User: The target is a ChrR-like cupin domain-containing protein from Pseudomonadota: MSLHPITATPERMPWIPGSQALGELSLFQGKETVHFKVLSDRRSEGGGMAQIVRFSPPPGMLIKIVANARSEEHIYILSGGHCDKSGRQRLFPGDYLLHPKGLAHGAFLAIETTVFQVYSGEPDELLDFQMIAANG

The starting nanobody, numbered sequentially like the target, is: EVQLVESGGGVVQPGGSLRLSCAASGFTSLSSPAYWYRQAAGIERELIASIMLTGITDYVDSVKGRFTISRDNSENTMYLQMNSLRAEDTGLYYCATFYKKNGKATKVWGQGTLVTVSS

Co-folded model of the target and the binder:
Amino acid sequence: MSLHPITATPERMPWIPGSQALGELSLFQGKETVHFKVLSDRRSEGGGMAQIVRFSPPPGMLIKIVANARSEEHIYILSGGHCDKSGRQRLFPGDYLLHPKGLAHGAFLAIETTVFQVYSGEPDELLDFQMIAANG
Amino acid sequence: EVQLVESGGGVVQPGGSLRLSCAASGFTSLSSPAYWYRQAAGIERELIASIMLTGITDYVDSVKGRFTISRDNSENTMYLQMNSLRAEDTGLYYCATFYKKNGKATKVWGQGTLVTVSS
Repeated sequence: MSLHPITATPERMPWIPGSQALGELSLFQGKETVHFKVLSDRRSEGGGMAQIVRFSPPPGMLIKIVANARSEEHIYILSGGHCDKSGRQRLFPGDYLLHPKGLAHGAFLAIETTVFQVYSGEPDELLDFQMIAANG
Repeated sequence: EVQLVESGGGVVQPGGSLRLSCAASGFTSLSSPAYWYRQAAGIERELIASIMLTGITDYVDSVKGRFTISRDNSENTMYLQMNSLRAEDTGLYYCATFYKKNGKATKVWGQGTLVTVSS
């Protein structure tokens, strides 16, 4: 095994549609609600992974995610921000969020949100992924 | 009605192998990620393997290199090949996936198949 620095230029990378991984789970009326760019993935070598994720809630809808952290999950908000279940924004660009290993957690997104996301090992166990009506 | 049914469990010696199958019925096609979970006595279910539609897989550290998850969408079947089995692998094994109907996603579980690793 040789070790090398890994670099990536996200602005030059294409967005990968979330449906390639999640299938129809991440679609709403045939439209993509998640896109990602994998910056690094060292899980086969005992490391973690890093990605840019863009959530695109459909108009009038929230994206709801419930997951269990299987490794330390670091999230830095590049644009947009997570909201509460009423749709009120609670996290903003420049904010940082950590989910420790073993933590069950939920997230809501009412606006287009892009995050930098790092897992120290395995990604989350997905428990729920829905599009729900805003203010519903 | 959608259903997942596991099979292939049984009693095996340490170092042995088993292949678990998970047959899906009532699905038009498997179009969501697939999962295998394990539950040892007195412990909560643990996600041990997952496979995305792209074929990308994830494993918990305790099974890496020994277990392989796979899927055959033409037969609506998921598999877990378990090699080099150890006593701590004893437990009830469940498959799971998401089923989307009328815009609502639901996690669907099988009933489980028992694997006992004993000398």

All structures and binding effects here are predictions from modelled interfaces, not measurements.

What happens with Leu53 to Ser, Phe98 to Leu and Lys104 to Gly in the nanobody?

Expert: Predicted binding is greatly reduced, so the starting sequence remains the template. There, Leu53 lies against target Gly23, Phe98 contacts target Leu25, Leu126, Leu127 and Asp128, and Lys104 grazes target Gln130. Smaller side chains may leave these surfaces uncovered, but the variant cannot be placed reliably on the target, so its contacts are unknown.

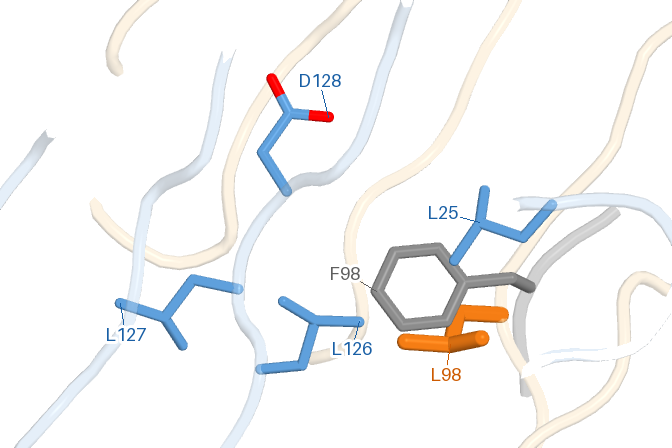
Phe98 to Leu beside target Leu25 and Leu126 to Asp128, with the old side chain gray, the new one orange and target residues blue. Throughout, dashed lines are the polar contacts of just the one model drawn; the text counts only contacts that most of the models share.

User: What about Leu53 to Asn with Asp58 to Leu, both in CDR2?

Expert: Computed binding goes down sharply. Asn53 keeps the backbone hydrogen bond to target Ala21 but loses contact with Gly23. Leu58 still touches target Pro123 but cannot replace the aspartate's salt bridges to target Arg43 and Arg70. Either loss could matter.

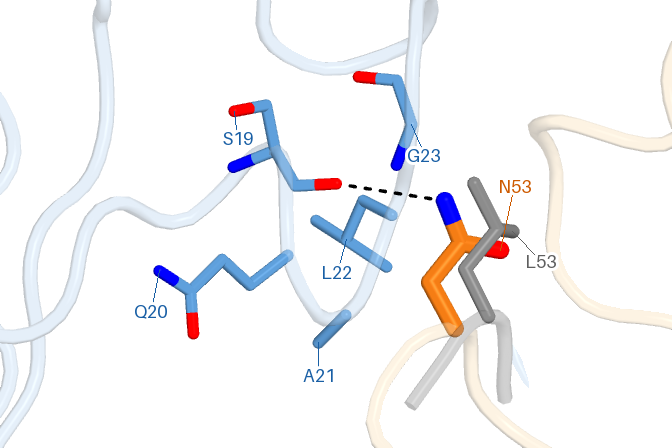
Leu53 to Asn beside target Ser19 through Gly23.

User: And Phe98 to Met with Lys100 to Arg, in CDR3?

Expert: This is expected to be a much weaker binder. Lys100 hydrogen bonds to the backbone of target Glu24, Leu25 and Leu27 at a helix end, a site that may suit its compact charged tip better than arginine's broad one. The ring of Phe98 is gone too, but no trustworthy pose is available to show the consequences.

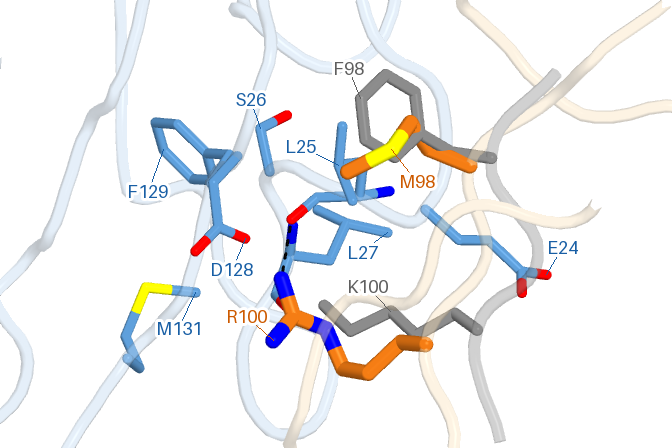
Lys100 to Arg and Phe98 to Met near target Glu24 through Leu27 and Asp128.

User: How do Pro33 to Val and Asp58 to Phe fare?

Expert: The pair is predicted to be strongly deleterious. In CDR1, Pro33 rests against target Leu22, which valine hardly reaches. Phe58 lies against target Arg70 and Glu122, but the salt bridges disappear again, suggesting that hydrophobic contact is a poor replacement for charge here.

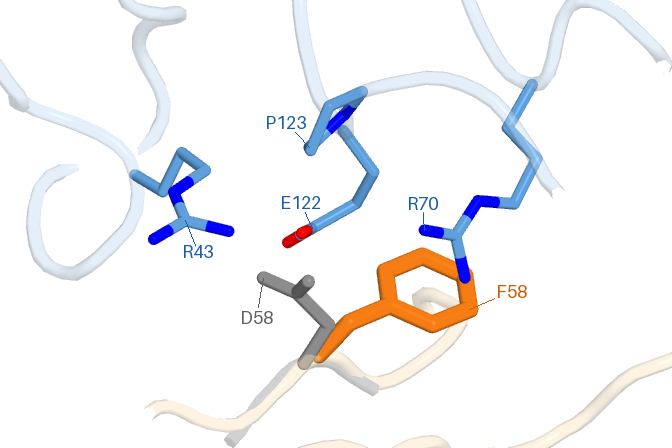
Asp58 to Phe among target Arg43, Arg70, Glu122 and Pro123.

User: What do Ile56 to Met and Lys107 to Arg do?

Expert: Predicted binding is improved, and this variant becomes the template. In CDR3, Lys107 hydrogen bonds to the backbone of target Leu126, whereas arginine bonds to that of Leu127 and also lies against the residue. Position 56 only gives up a faint contact with target Arg43, so arginine is the likelier contributor, though its effect is not isolated.

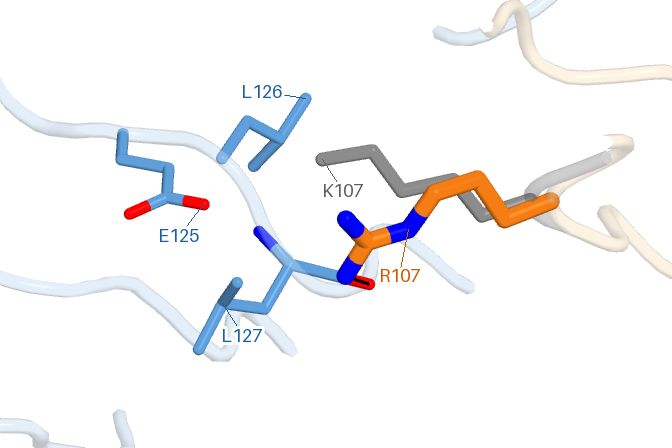
Lys107 to Arg beside target Glu125, Leu126 and Leu127.

User: What follows from Leu53 to Ile, Gly103 to Ser and Ala105 to Phe?

Expert: Computed binding drops steeply. Ile53 keeps most of leucine's contacts, and Ser103 has no steady partner. Phe105 adds contact with target Glu24 and Leu25, but the binder's Lys100 loses its hydrogen bonds to both, and its Ser31 loses one to Glu24. The ring may be crowding this polar site.

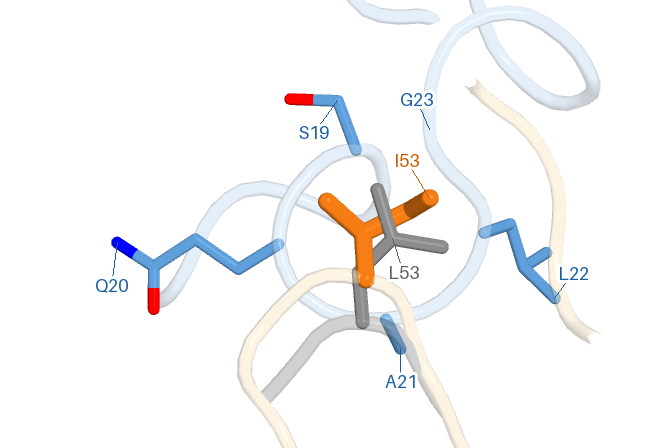
Leu53 to Ile beside target Ser19 through Gly23.

User: Suppose the substitutions are Gly103 to Asn and Ala105 to Val.

Expert: That variant is expected to be a stronger binder and is the new template. Where glycine only brushes target Gln130, Asn103 reaches target Phe28. Val105 keeps the backbone hydrogen bond to target Gln130 and adds contact with Leu25. Modest growth seems to fill space without disturbing the binder's Lys100.

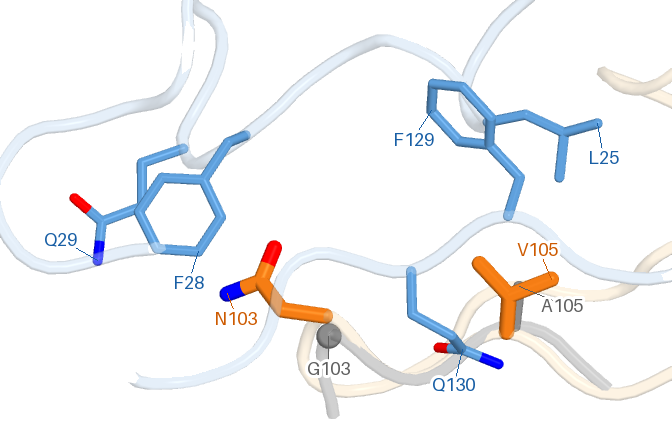
Ala105 to Val and Gly103 to Asn near target Leu25, Phe28, Phe129 and Gln130.

User: How about Thr57 to Glu with Arg107 to Leu?

Expert: Predicted binding is reduced. Leucine cannot make arginine's hydrogen bonds to the backbone of target Leu126 and Leu127, and only skims the latter. Position 57 stays peripheral, while the binder's Ser31 loses its backbone bond to target Glu24. The lost hydrogen bonds are a plausible cause.

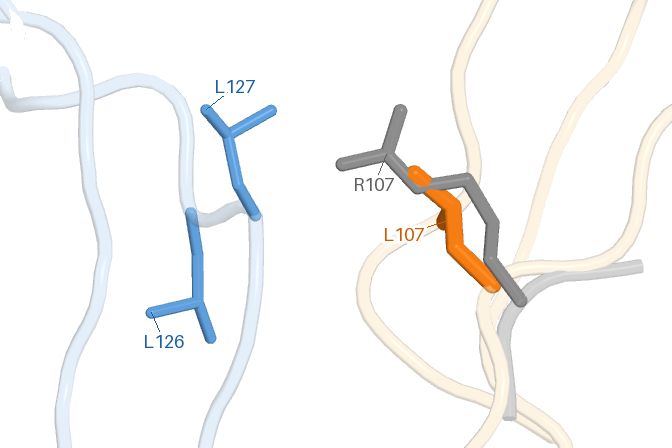
Arg107 to Leu beside target Leu126 and Leu127.

User: What is the effect of Ser32 to Glu and Met52 to Trp?

Expert: Together they are predicted to be highly deleterious. Glu32 retains contact with target Leu25 but brings a negative charge against target Glu24. Trp52 touches target Leu22 instead of Ala21. The binder's Ser31 loses its backbone bond to target Glu24, and its Leu53 leaves target Gly23, so repulsion, bulk or both may displace these loops.

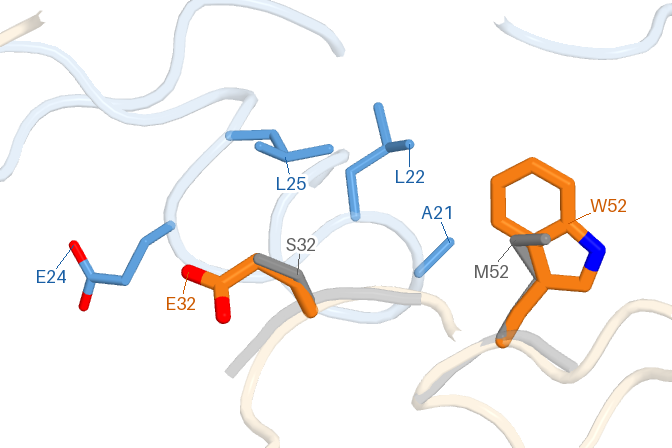
Ser32 to Glu and Met52 to Trp near target Ala21, Leu22, Glu24 and Leu25.

User: And Ser31 to Asn, Ser32 to Ala and Thr54 to Asn?

Expert: Computed binding goes up, and all three enter the template. Asn31 keeps the backbone bond to target Glu24 and adds contact with Gly23. Asn54 likewise keeps its bond to target Gln20 and adds Ala21. Ala32 and Val105 in the binder have less contact with target Leu25, but broader coverage of the helical stretch may outweigh that.

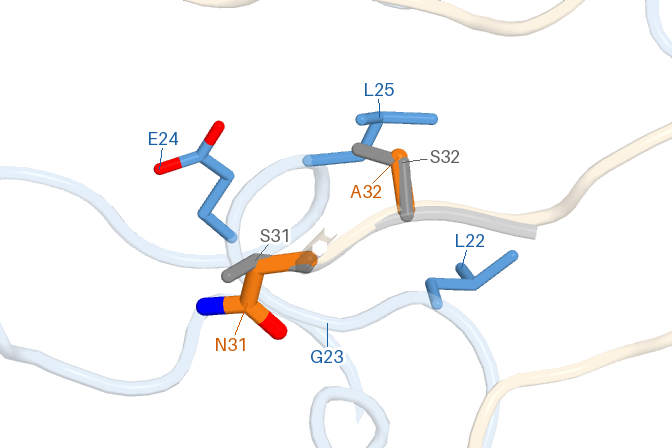
Ser31 to Asn and Ser32 to Ala beside target Leu22 through Leu25.

User: What comes of Tyr59 to Gln, Lys104 to Asp and Arg107 to Lys?

Expert: The result is expected to be a weaker binder. Lys107 returns to the backbone of target Leu126, giving up the bond and contact with Leu127. Gln59, like tyrosine, only grazes target Glu122, and Asp104 loses a faint touch on target Gln130. This fits a preference for arginine at 107, although the other substitutions may contribute.

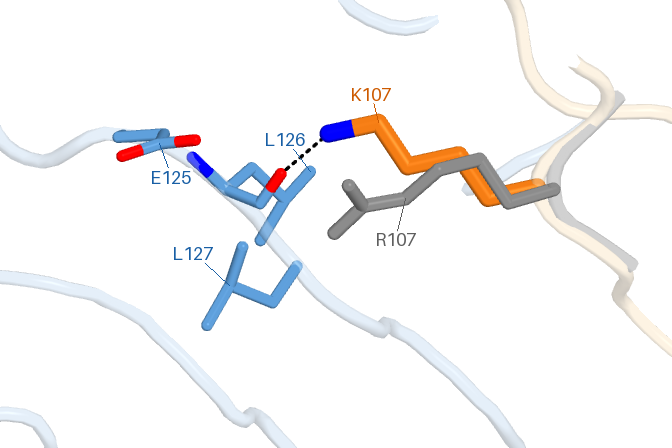
Arg107 to Lys beside target Glu125, Leu126 and Leu127.

User: How does a variant with Asn31 to Lys, Met52 to Phe and Phe98 to Tyr compare?

Expert: Its predicted binding is reduced. Phe52 adds contact with target Leu22, and Tyr98 trades contact with target Leu127 for a hydrogen bond to the Leu126 backbone. However, Lys31 loses the backbone bond to target Glu24, and the binder's Lys100 loses its bond to target Leu25. The gains apparently fail to offset a looser hold on the helix.

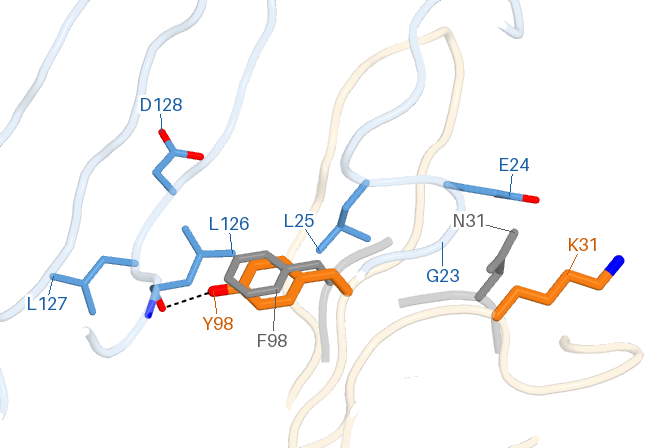
Phe98 to Tyr and Asn31 to Lys near target Gly23 through Leu25 and Leu126 through Asp128.

User: What about Asn31 to His with Val105 to Tyr?

Expert: Computed binding goes far down. His31 keeps the backbone bond but loses target Gly23. Tyr105 shifts from target Phe129 to Glu24 and Leu25, hydrogen bonding to Glu24, while the binder's Lys100 loses its grip on that residue. As with phenylalanine, a ring at 105 seems to compete with the lysine.

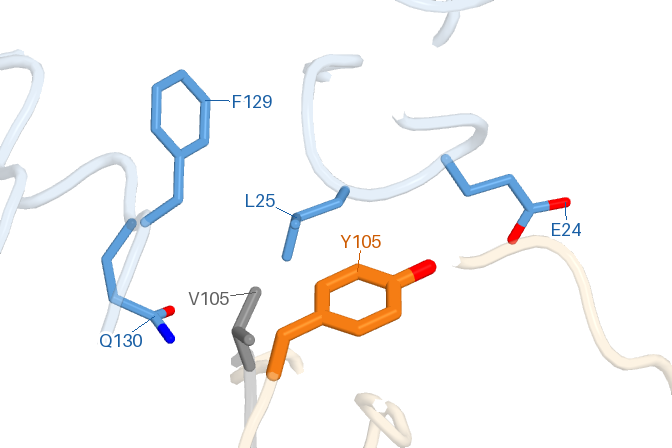
Val105 to Tyr among target Glu24, Leu25, Phe129 and Gln130.

User: What do Leu53 to His, Lys100 to Phe and Asn103 to Met give?

Expert: This combination is predicted to be strongly deleterious. Phe100 touches target Glu24 and Leu25 but cannot donate lysine's hydrogen bonds. Met103 stays against target Phe28 yet loses asparagine's bond to the backbone of target Met131. His53 adds contact with target Gln20, which seemingly cannot compensate.

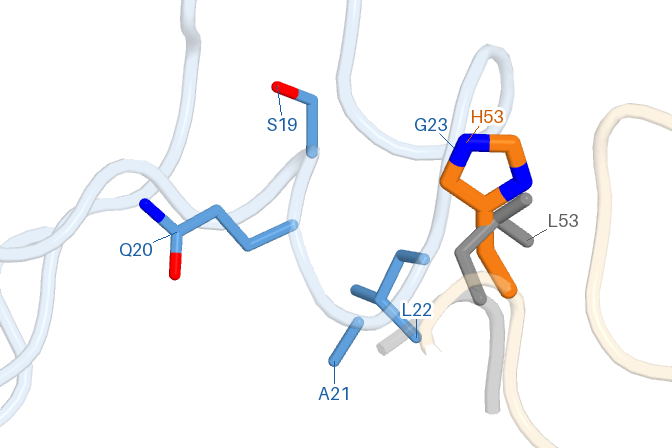
Leu53 to His beside target Ser19 through Gly23.

User: And Ala32 to Pro with Tyr59 to Thr?

Expert: Predicted binding is reduced. Pro32 settles against target Ala21 and Leu22, where alanine makes little contact, but the binder's Pro33 leaves target Leu22 and Leu25 for Leu126. Its Asn31 also exchanges backbone pairing with target Glu24 for another hydrogen bond. Thr59 remains peripheral, so proline's rigidity may be reshaping CDR1 unfavorably.

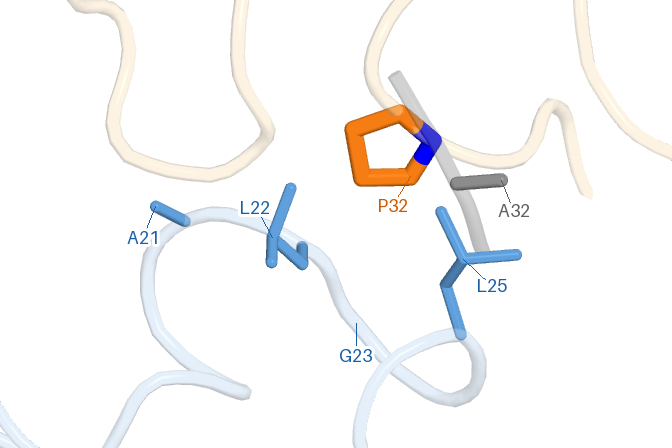
Ala32 to Pro near target Ala21, Leu22, Gly23 and Leu25.

User: What happens with Phe98 to Tyr and Lys104 to His?

Expert: The variant is expected to be a much weaker binder. His104, like lysine, only brushes target Gln130. Tyr98 again bonds to the backbone of target Leu126 and loses Leu127, while the binder's Lys100 and Asn103 lose bonds to target Leu25 and Met131, respectively. Both tyrosine variants disturb Lys100, hinting that the hydroxyl shifts CDR3, though the contacts do not explain why this drop is larger.

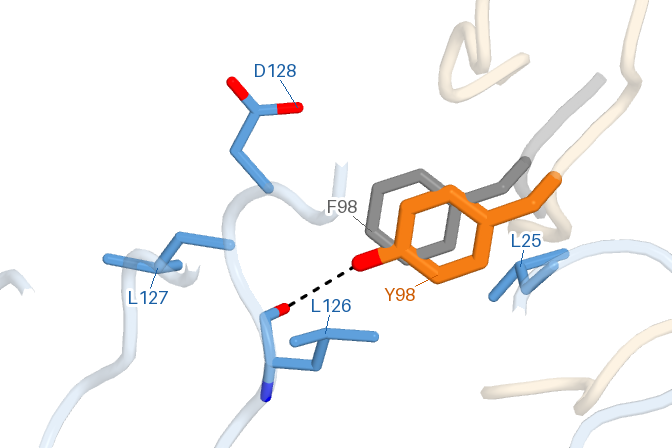
Phe98 to Tyr beside target Leu25, Leu126, Leu127 and Asp128.

User: Which design comes out best overall?

Expert: The best carries Ser31 to Asn, Ser32 to Ala, Thr54 to Asn, Ile56 to Met, Gly103 to Asn, Ala105 to Val and Lys107 to Arg. Its interface is modelled with confidence, and its predicted binding is greatly improved over the start.

Its sequence is: EVQLVESGGGVVQPGGSLRLSCAASGFTSLNAPAYWYRQAAGIERELIASIMLNGMTDYVDSVKGRFTISRDNSENTMYLQMNSLRAEDTGLYYCATFYKKNNKVTRVWGQGTLVTVSS

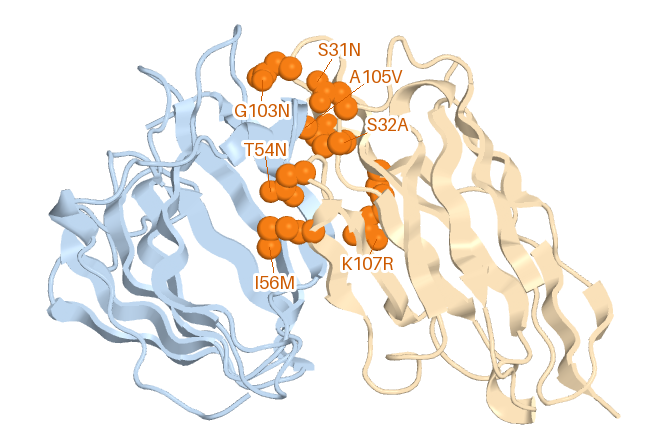
The final complex, with the target pale blue, the binder pale orange and side chains that differ from the start as orange spheres.

User: What does this target want from a binder?

Expert: The predictions favor hydrogen bonds to the target's backbone along Gln20 to Leu27 and Leu126 to Met131, supported by snug side chains. Every variant combines substitutions, so individual preferences are inferences.

In the binder's CDR3, they favor lysine at 100 for the helix end, phenylalanine at 98 for the leucine patch, arginine at 107 for the strand, asparagine at 103 and a small hydrophobic residue such as valine at 105. In CDR1 and CDR2, Asn31, Leu53 and Asn54 pair backbone to backbone with the target, helped by a small residue at 32 and nonpolar contacts from Pro33 and Met52. An acid at 58 suits target Arg70. The binder's framework residues Tyr37, Leu47 and Lys64 also make contact but are never varied.

The predictions argue against aromatic rings at 52 or 105, hydrophobic residues at 58, glutamate or proline at 32, and the replacements tried for Leu53, Phe98 and Lys100. Extra contact tends not to help when it costs existing hydrogen bonds to the target's backbone.